User: A tryptophan marks one end of a site on the Haemonchus 15 kDa excretory/secretory protein, beside a strand and a helix bearing acidic side chains. What makes a minibinder suit this surface?

The target sequence is MFPLLPILALLLPISSAEELETPLDDKETFETLNSMYTNDLVWSDEWAKKALDWLKSSDYRQSVEADLIVGGRSLIVNANGKPVWQKIVDVLELQFDEAEAELESLPAGTLYGCNGYMSTRETKDDYVSAVCLYKKL

The starting binder is MRINIKFNSKEELERFYEKYGDELKEYIIDFFQKGDKYIMELETSDDESIIEKIKEFLKELGLEDAMIIAHFPF

Co-folded model of the target and the binder:
Amino acid sequence: MFPLLPILALLLPISSAEELETPLDDKETFETLNSMYTNDLVWSDEWAKKALDWLKSSDYRQSVEADLIVGGRSLIVNANGKPVWQKIVDVLELQFDEAEAELESLPAGTLYGCNGYMSTRETKDDYVSAVCLYKKL
Amino acid sequence: MRINIKFNSKEELERFYEKYGDELKEYIIDFFQKGDKYIMELETSDDESIIEKIKEFLKELGLEDAMIIAHFPF
């Protein structure tokens, strides 16, 4: 009996794992950003996990049962070592401004969660993705 | 795609617009101030080649500390 040939199968997942991906899961920044537009929302770790799933899966984006979705995907050119909180604000500011009326109409007690991630190009440009999902009770 | 070019002063935005405004005029949708930044806003296709063009324009004027953010739909 010949042993299975080598190690090539062990290397296949590595190409996906070699993408440099940095979590942008700074809860305090997401809460502060939301508080500029509306109050009395309730942070949910479950919805924060759903937000990450939403960012990473196009199938989940089609099936998620959120009442409001505010998300951004941006290229930040020459990010100059900006702190994480600034990157979160930068990626979401346009979408939050456009969603102001919807955010202000959310009932008190609405559950929400946010997440994000980024990858940095060799040119020091950042691809940044972040989303908040909102669910009325 | 929506692009914001954030200048550190009104004079920097005006210099950029004076030199390159005609080349970008079909994309320019707004000018505004937000905080201490002066913003030229563009709307264009999702083709990133315009971003590279803007980077070269800023470099030619010595405005490399101006910020470019391009926002994409999901």

Advisor: Every structure here is modelled and every verdict on binding is a prediction drawn from it, with nothing measured. Binder residues 67 to 72 form a strand that pairs with target residues Arg73 to Val77. Binder Phe74 rests against target Trp54, while binder Lys34 forms salt bridges with target Glu93 and Asp97. Each round changes the baseline, the best binder so far.

User: What happens with p.Lys34Glu, p.Ile68Tyr and p.Pro73Asp?

Advisor: Together they are predicted to be severely damaging, so the baseline stays. Binder position 34 loses its salt bridges and puts a negative charge near target Glu93. Repulsion is a plausible cause, since Tyr68 and Asp73 preserve their predecessors' contacts with target Val77 and Arg73.

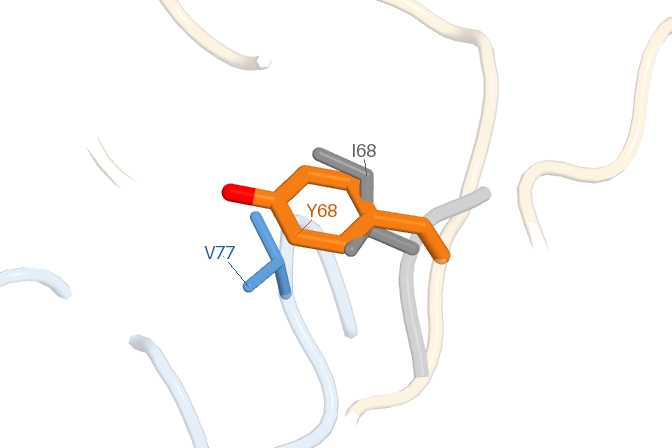
The p.Ile68Tyr change beside target Val77, with the old side chain gray, the new one orange and target residues blue. Only one of the repeated predictions is pictured each time, with dashes for its possible hydrogen bonds; some don't hold up in repeat predictions, and the text doesn't count them.

User: How about p.Ile69Val with p.Phe72Leu?

Advisor: The pair is predicted to be tolerated, ranking about level, and is not kept. The smaller Val69 loses target Ser74 but still touches Ile76 and Asp90. Leu72 retains the backbone pairing and side-chain contacts of phenylalanine and adds target Tyr127.

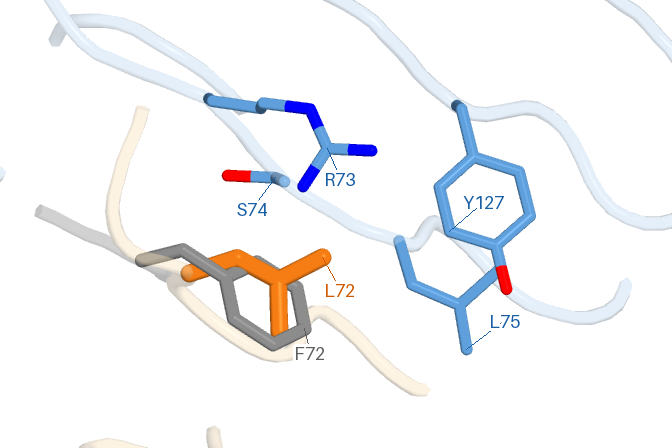
The p.Phe72Leu change with target Arg73, Ser74, Leu75 and Tyr127.

User: And p.Lys34Asn, p.Ala70Glu and p.His71Lys?

Advisor: That design ranks far lower and is dropped. The binder sits differently: Glu70 pairs with target Arg73 instead of Leu75, and Lys71 leaves target Ser74 for Gln95 and Glu98. Asn34 offers target Asp97 only a hydrogen bond. New salt bridges at binder positions 70 and 71 apparently cannot compensate for the disturbed arrangement.

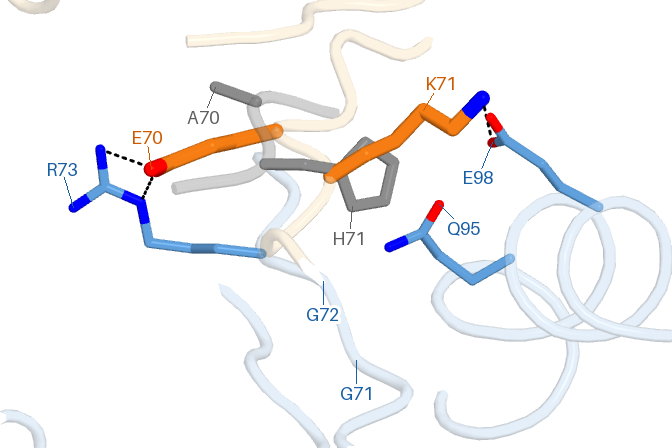
The p.His71Lys and p.Ala70Glu changes near target Arg73, Gln95 and Glu98, with the old binder laid onto the new pose.

User: What if p.Met67Tyr joins p.Ile69Val and p.Phe72Leu?

Advisor: This is predicted to be advantageous, and all three enter the baseline. Methionine touched target Lys82 and Asp90; tyrosine also reaches Ile76 and Asn78 and hydrogen-bonds to Asp90. Since the other two changes were neutral by themselves, the gain points to Tyr67, whose ring and hydroxyl seem suited to this partly polar patch.

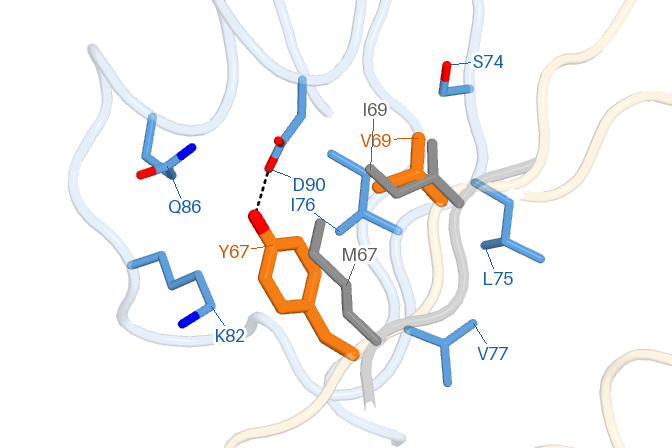
The p.Met67Tyr and p.Ile69Val changes near target Ile76, Lys82 and Asp90.

User: Where do p.Ala66Ile, p.Tyr67Phe and p.Leu72Phe lead?

Advisor: To a much lower rank, leaving the baseline intact. Without the hydroxyl, binder Phe67 loses target Asp90 and Ile76. Phe72 gives up target Tyr127, while Ile66 gains a backbone hydrogen bond to target Asn78. Phenylalanine at 72 was about as good as leucine earlier, so I suspect the missing hydroxyl, though Ile66 may contribute.

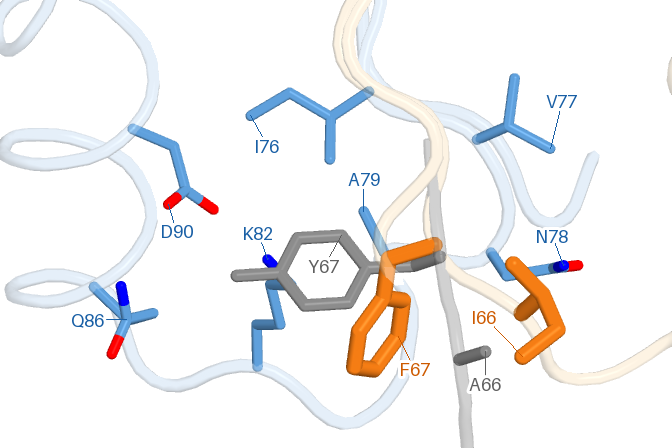
The p.Tyr67Phe and p.Ala66Ile changes near target Asn78, Lys82 and Asp90.

User: How do p.Ile68Leu, p.His71Tyr and p.Phe74Tyr fare?

Advisor: They rank lower and are set aside. Leu68 still meets target Val77, and Tyr74 gains a hydrogen bond to target Ser129. Tyr71 exchanges histidine's hydrogen bond to target Ser74 for one to the Asp90 backbone, and binder Pro73 loses its bond to target Arg73. Those losses along the target strand may outweigh the additions.

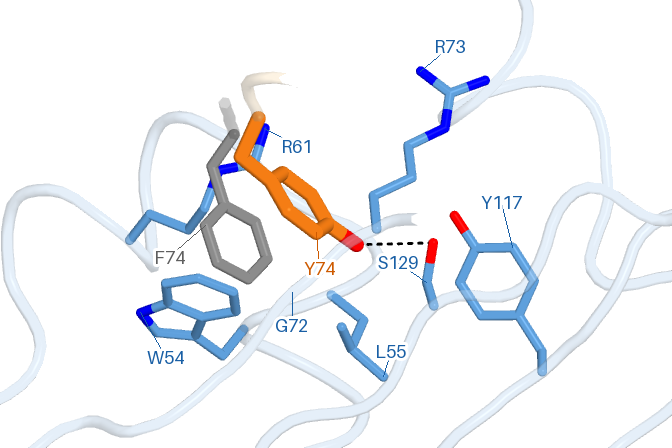
The p.Phe74Tyr change among target Trp54, Leu55, Arg61 and Ser129.

User: What about p.Lys55Ala, p.Leu72Glu and p.Phe74Lys?

Advisor: The prediction is that they are tolerated, with no gain to carry forward. Ala55, on a binder helix, only grazes target Val77. Glu72 keeps the backbone pairing and forms a salt bridge with target Arg73, while Lys74 abandons target Trp54 for Gln95 and Glu98. Either the new charge pairs compensate or the lost packing matters little.

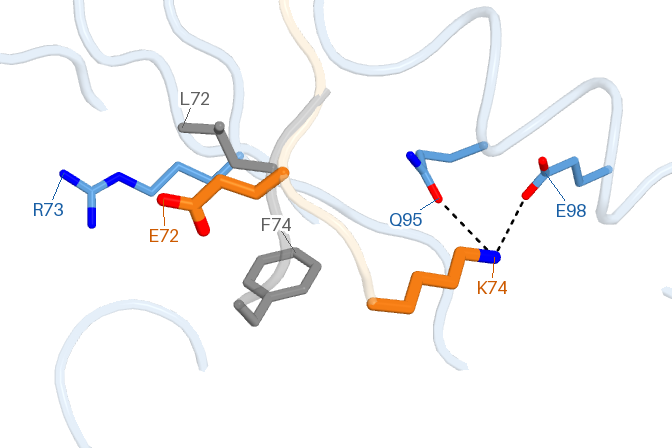
The p.Phe74Lys and p.Leu72Glu changes with target Arg73, Gln95 and Glu98, the old binder laid onto the new pose.

User: Suppose the changes are p.Tyr67Glu and p.Leu72Tyr.

Advisor: They are predicted to be damaging and are discarded. Binder Glu67 forms a salt bridge with target Lys82, but loses the ring's packing and brings like charge near Asp90, probably a poor trade. Tyr72 also loses target Leu75 and Tyr127.

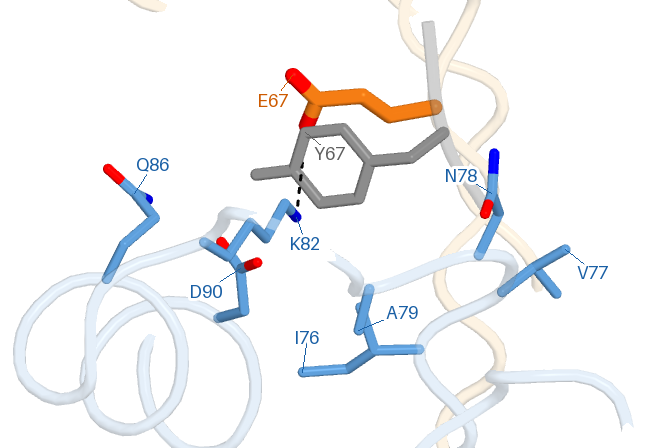
The p.Tyr67Glu change near target Lys82 and Asp90.

User: And with p.Tyr67Gln and p.Leu72His?

Advisor: The baseline stays, as this pair ranks lower. Binder Gln67 hydrogen-bonds to target Lys82 and the Val77 backbone but does not engage Asp90, and His72 keeps only its backbone pairing. Polar bonds alone may not replace the tyrosine's broad contact, although both changes could contribute.

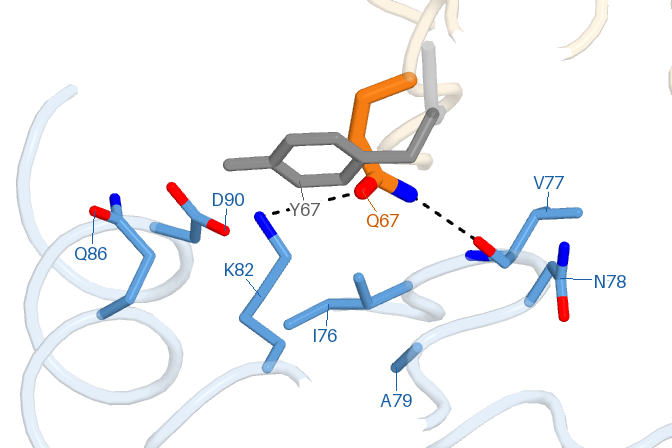
The p.Tyr67Gln change near target Val77, Lys82 and Asp90.

User: What do p.Ile68Leu, p.Ala70Tyr and p.Phe74Met do?

Advisor: They are predicted to be strongly damaging, and none is kept. Leu68 and Tyr70 preserve the strand pairing, with Tyr70 adding side-chain contact to target Leu75. Met74 loses target Leu55, and binder Tyr67 loses target Asn78. These modest shifts don't explain so large a drop.

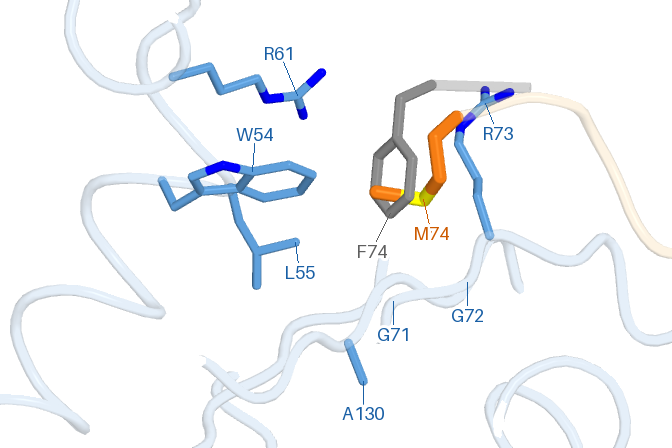
The p.Phe74Met change near target Trp54, Leu55 and Arg73.

User: How does the binder take p.Lys55Met, p.Tyr67Arg and p.Pro73Phe?

Advisor: It ranks far lower, so the baseline holds. Met55 touches target Val77 as lysine did. Arg67 forms a salt bridge with target Asp90 but leaves Ile76, Asn78 and Lys82, and Phe73 loses proline's backbone bond to target Arg73. Pairing with Asp90 seems insufficient to offset these losses.

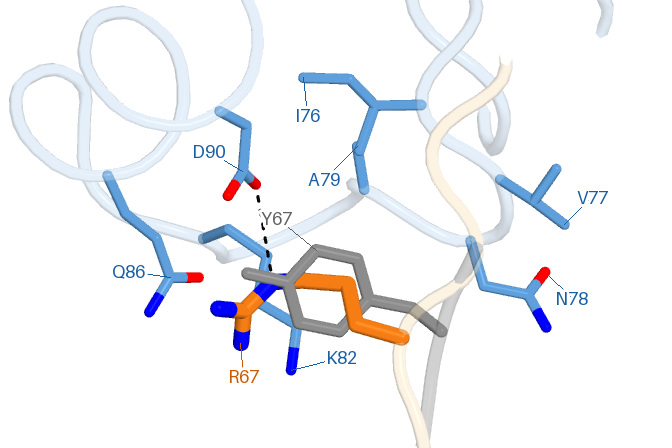
The p.Tyr67Arg change near target Lys82, Gln86 and Asp90.

User: What is the outcome for p.Val69Thr, p.His71Tyr and p.Pro73Ser?

Advisor: Heavy damage is predicted, and the set is dropped. The more polar Thr69 only brushes target Ile76 and Asp90, Tyr71 hydrogen-bonds to target Glu93 instead of Ser74, and Ser73 loses the bond to target Arg73. The binder strand appears to loosen in several places, with no single change clearly responsible.

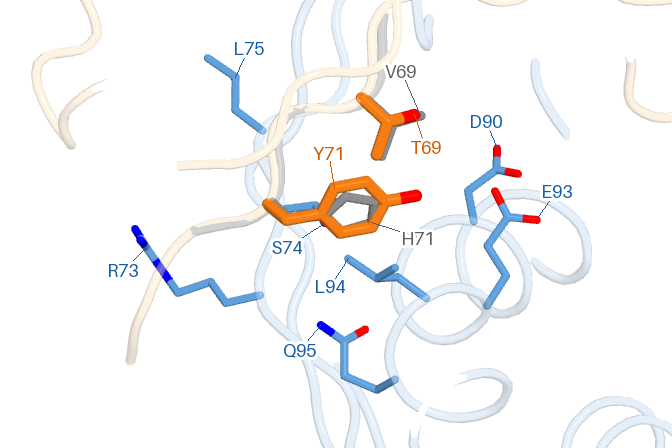
The p.His71Tyr and p.Val69Thr changes near target Ser74, Ile76, Asp90 and Glu93.

User: What about p.Ile68Met with p.Pro73Gln?

Advisor: These are predicted to be tolerated, without displacing the baseline. Met68 keeps both backbone and hydrophobic contact with target Val77. Gln73 loses the hydrogen bond to target Arg73, suggesting that losing this bond does not by itself explain the earlier drops.

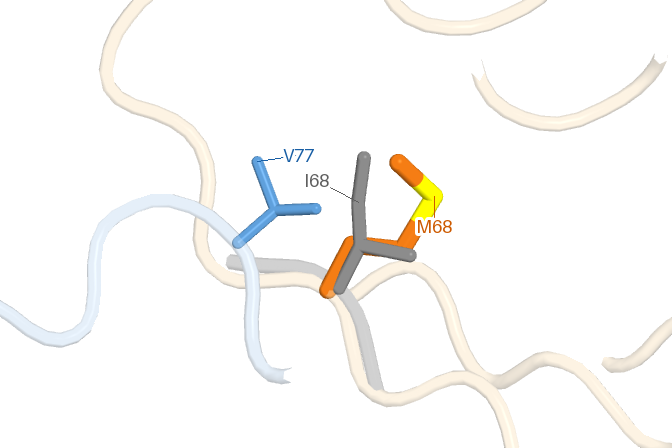
The p.Ile68Met change against target Val77.

User: And p.Glu41Asp, p.Ile51Leu and p.Leu72Lys?

Advisor: The rank is essentially unchanged, as is the baseline. Binder positions 41 and 51 had only glancing contacts to lose. Lys72 sheds leucine's packing, including that with target Leu75 and Tyr127, yet keeps the backbone bond to Arg73. This position's side chain seems to matter little, which shifts suspicion in earlier rounds toward position 67.

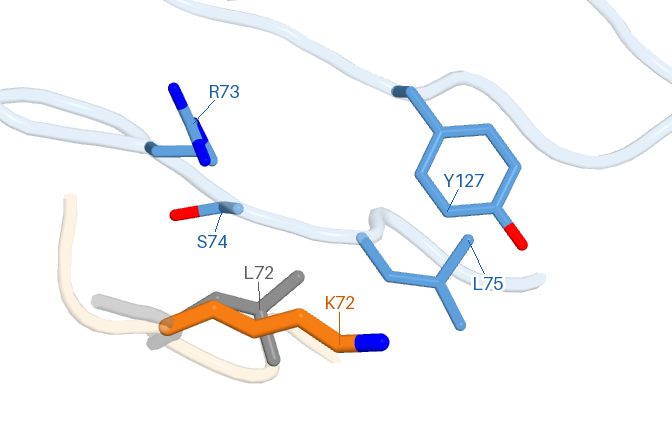
The p.Leu72Lys change with target Arg73, Ser74, Leu75 and Tyr127.

User: How do p.Ile51Val and p.Phe74Ser compare?

Advisor: They rank about level, so they are predicted to be tolerated but are not adopted. Val51 remains at the edge of target Leu75 and Val77. Binder Ser74 makes no lasting contact, giving up the whole patch around target Trp54 and Leu55. Aromatic packing there thus appears dispensable.

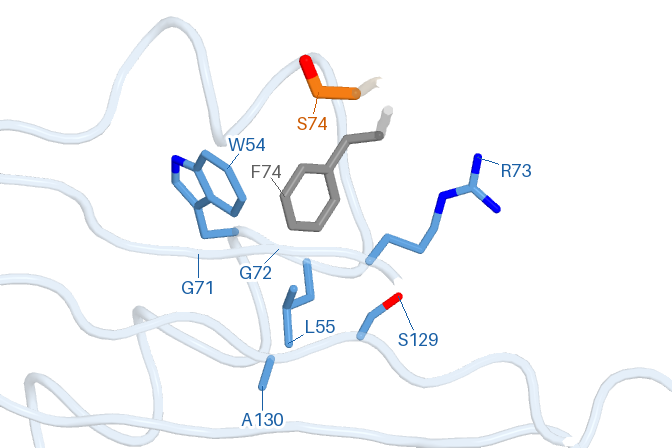
The p.Phe74Ser change near target Trp54, Leu55 and Arg73.

User: What follows from p.Tyr67Phe, p.His71Phe and p.Leu72Ile?

Advisor: A far lower rank, with nothing carried forward. Binder Phe67 again loses target Asp90 and Ile76. Phe71 touches target Val91 and Leu94 but cannot hydrogen-bond to Ser74, and Ile72 loses target Ser74 and Leu75. Given how permissive position 72 is, the missing polar groups at 67 and 71 are the likelier cause.

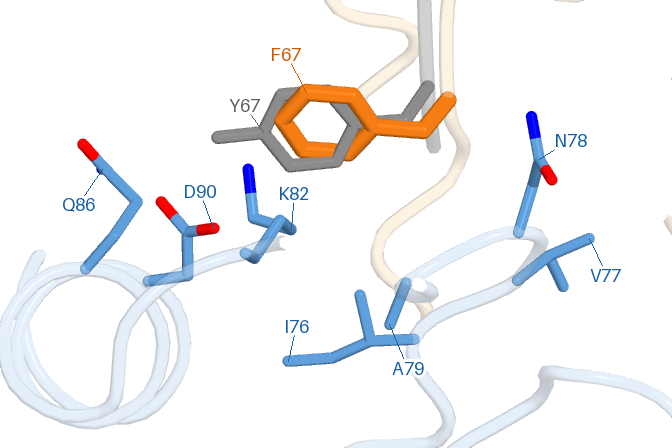
The p.Tyr67Phe change near target Ile76, Asn78, Lys82 and Asp90.

User: And p.Lys34Arg with p.Glu52Tyr?

Advisor: This pair is predicted to be advantageous and becomes the baseline. Binder Lys34 had a salt bridge to target Asp97; arginine's broad charged group bridges Glu93 as well. Binder Glu52 had no stable contact, whereas Tyr52 lies against target Val77 and Asp125 and hydrogen-bonds to Arg121 and Asp125. Either change, or both, could supply the gain.

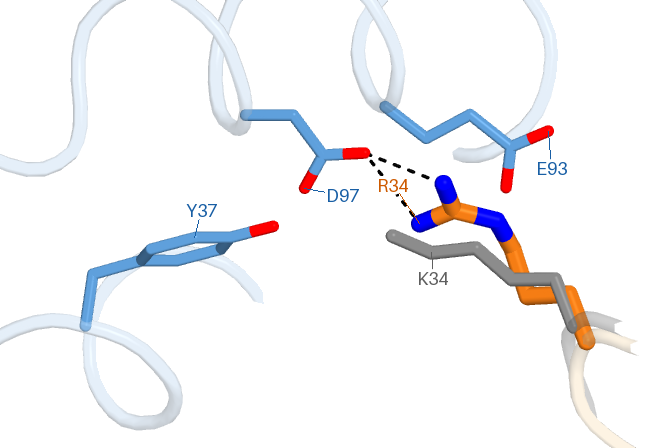
The p.Lys34Arg change with target Tyr37, Glu93 and Asp97.

User: Which design comes out best, and what does this target want?

Advisor: The best carries p.Lys34Arg, p.Glu52Tyr, p.Met67Tyr, p.Ile69Val and p.Phe72Leu. It ranks far higher than the start, with a confidently predicted interface.

Its sequence is MRINIKFNSKEELERFYEKYGDELKEYIIDFFQRGDKYIMELETSDDESIIYKIKEFLKELGLEDAYIVAHLPF

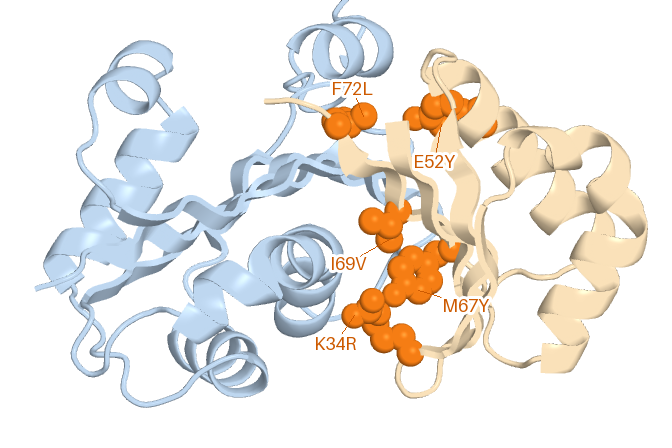
The whole final complex, with the target pale blue, the binder pale orange and side chains that differ from the start as orange spheres.

The predictions favor a binder strand whose backbone at positions 68, 70 and 72 pairs with target Val77, Leu75 and Arg73. The clearest side-chain preference is tyrosine at binder 67, with its ring against target Ile76, Asn78 and Lys82 and its hydroxyl bonded to Asp90. Beside the strand, they favor arginine at binder 34 facing target Glu93 and Asp97, together with tyrosine at 52 reaching target Arg121 and Asp125.

With less certainty, because changes came in groups, they favor isoleucine or methionine at binder 68, valine or isoleucine at 69, a small alanine at 70, and histidine at 71 bonded to target Ser74. Binder positions 72 and 74 accept varied side chains, even though 74 can reach the target's tryptophan. The predictions argue against placing acidic residues opposite target Asp90 or Glu93, removing the hydroxyl of binder Tyr67, or trading the strand's alignment for new salt bridges.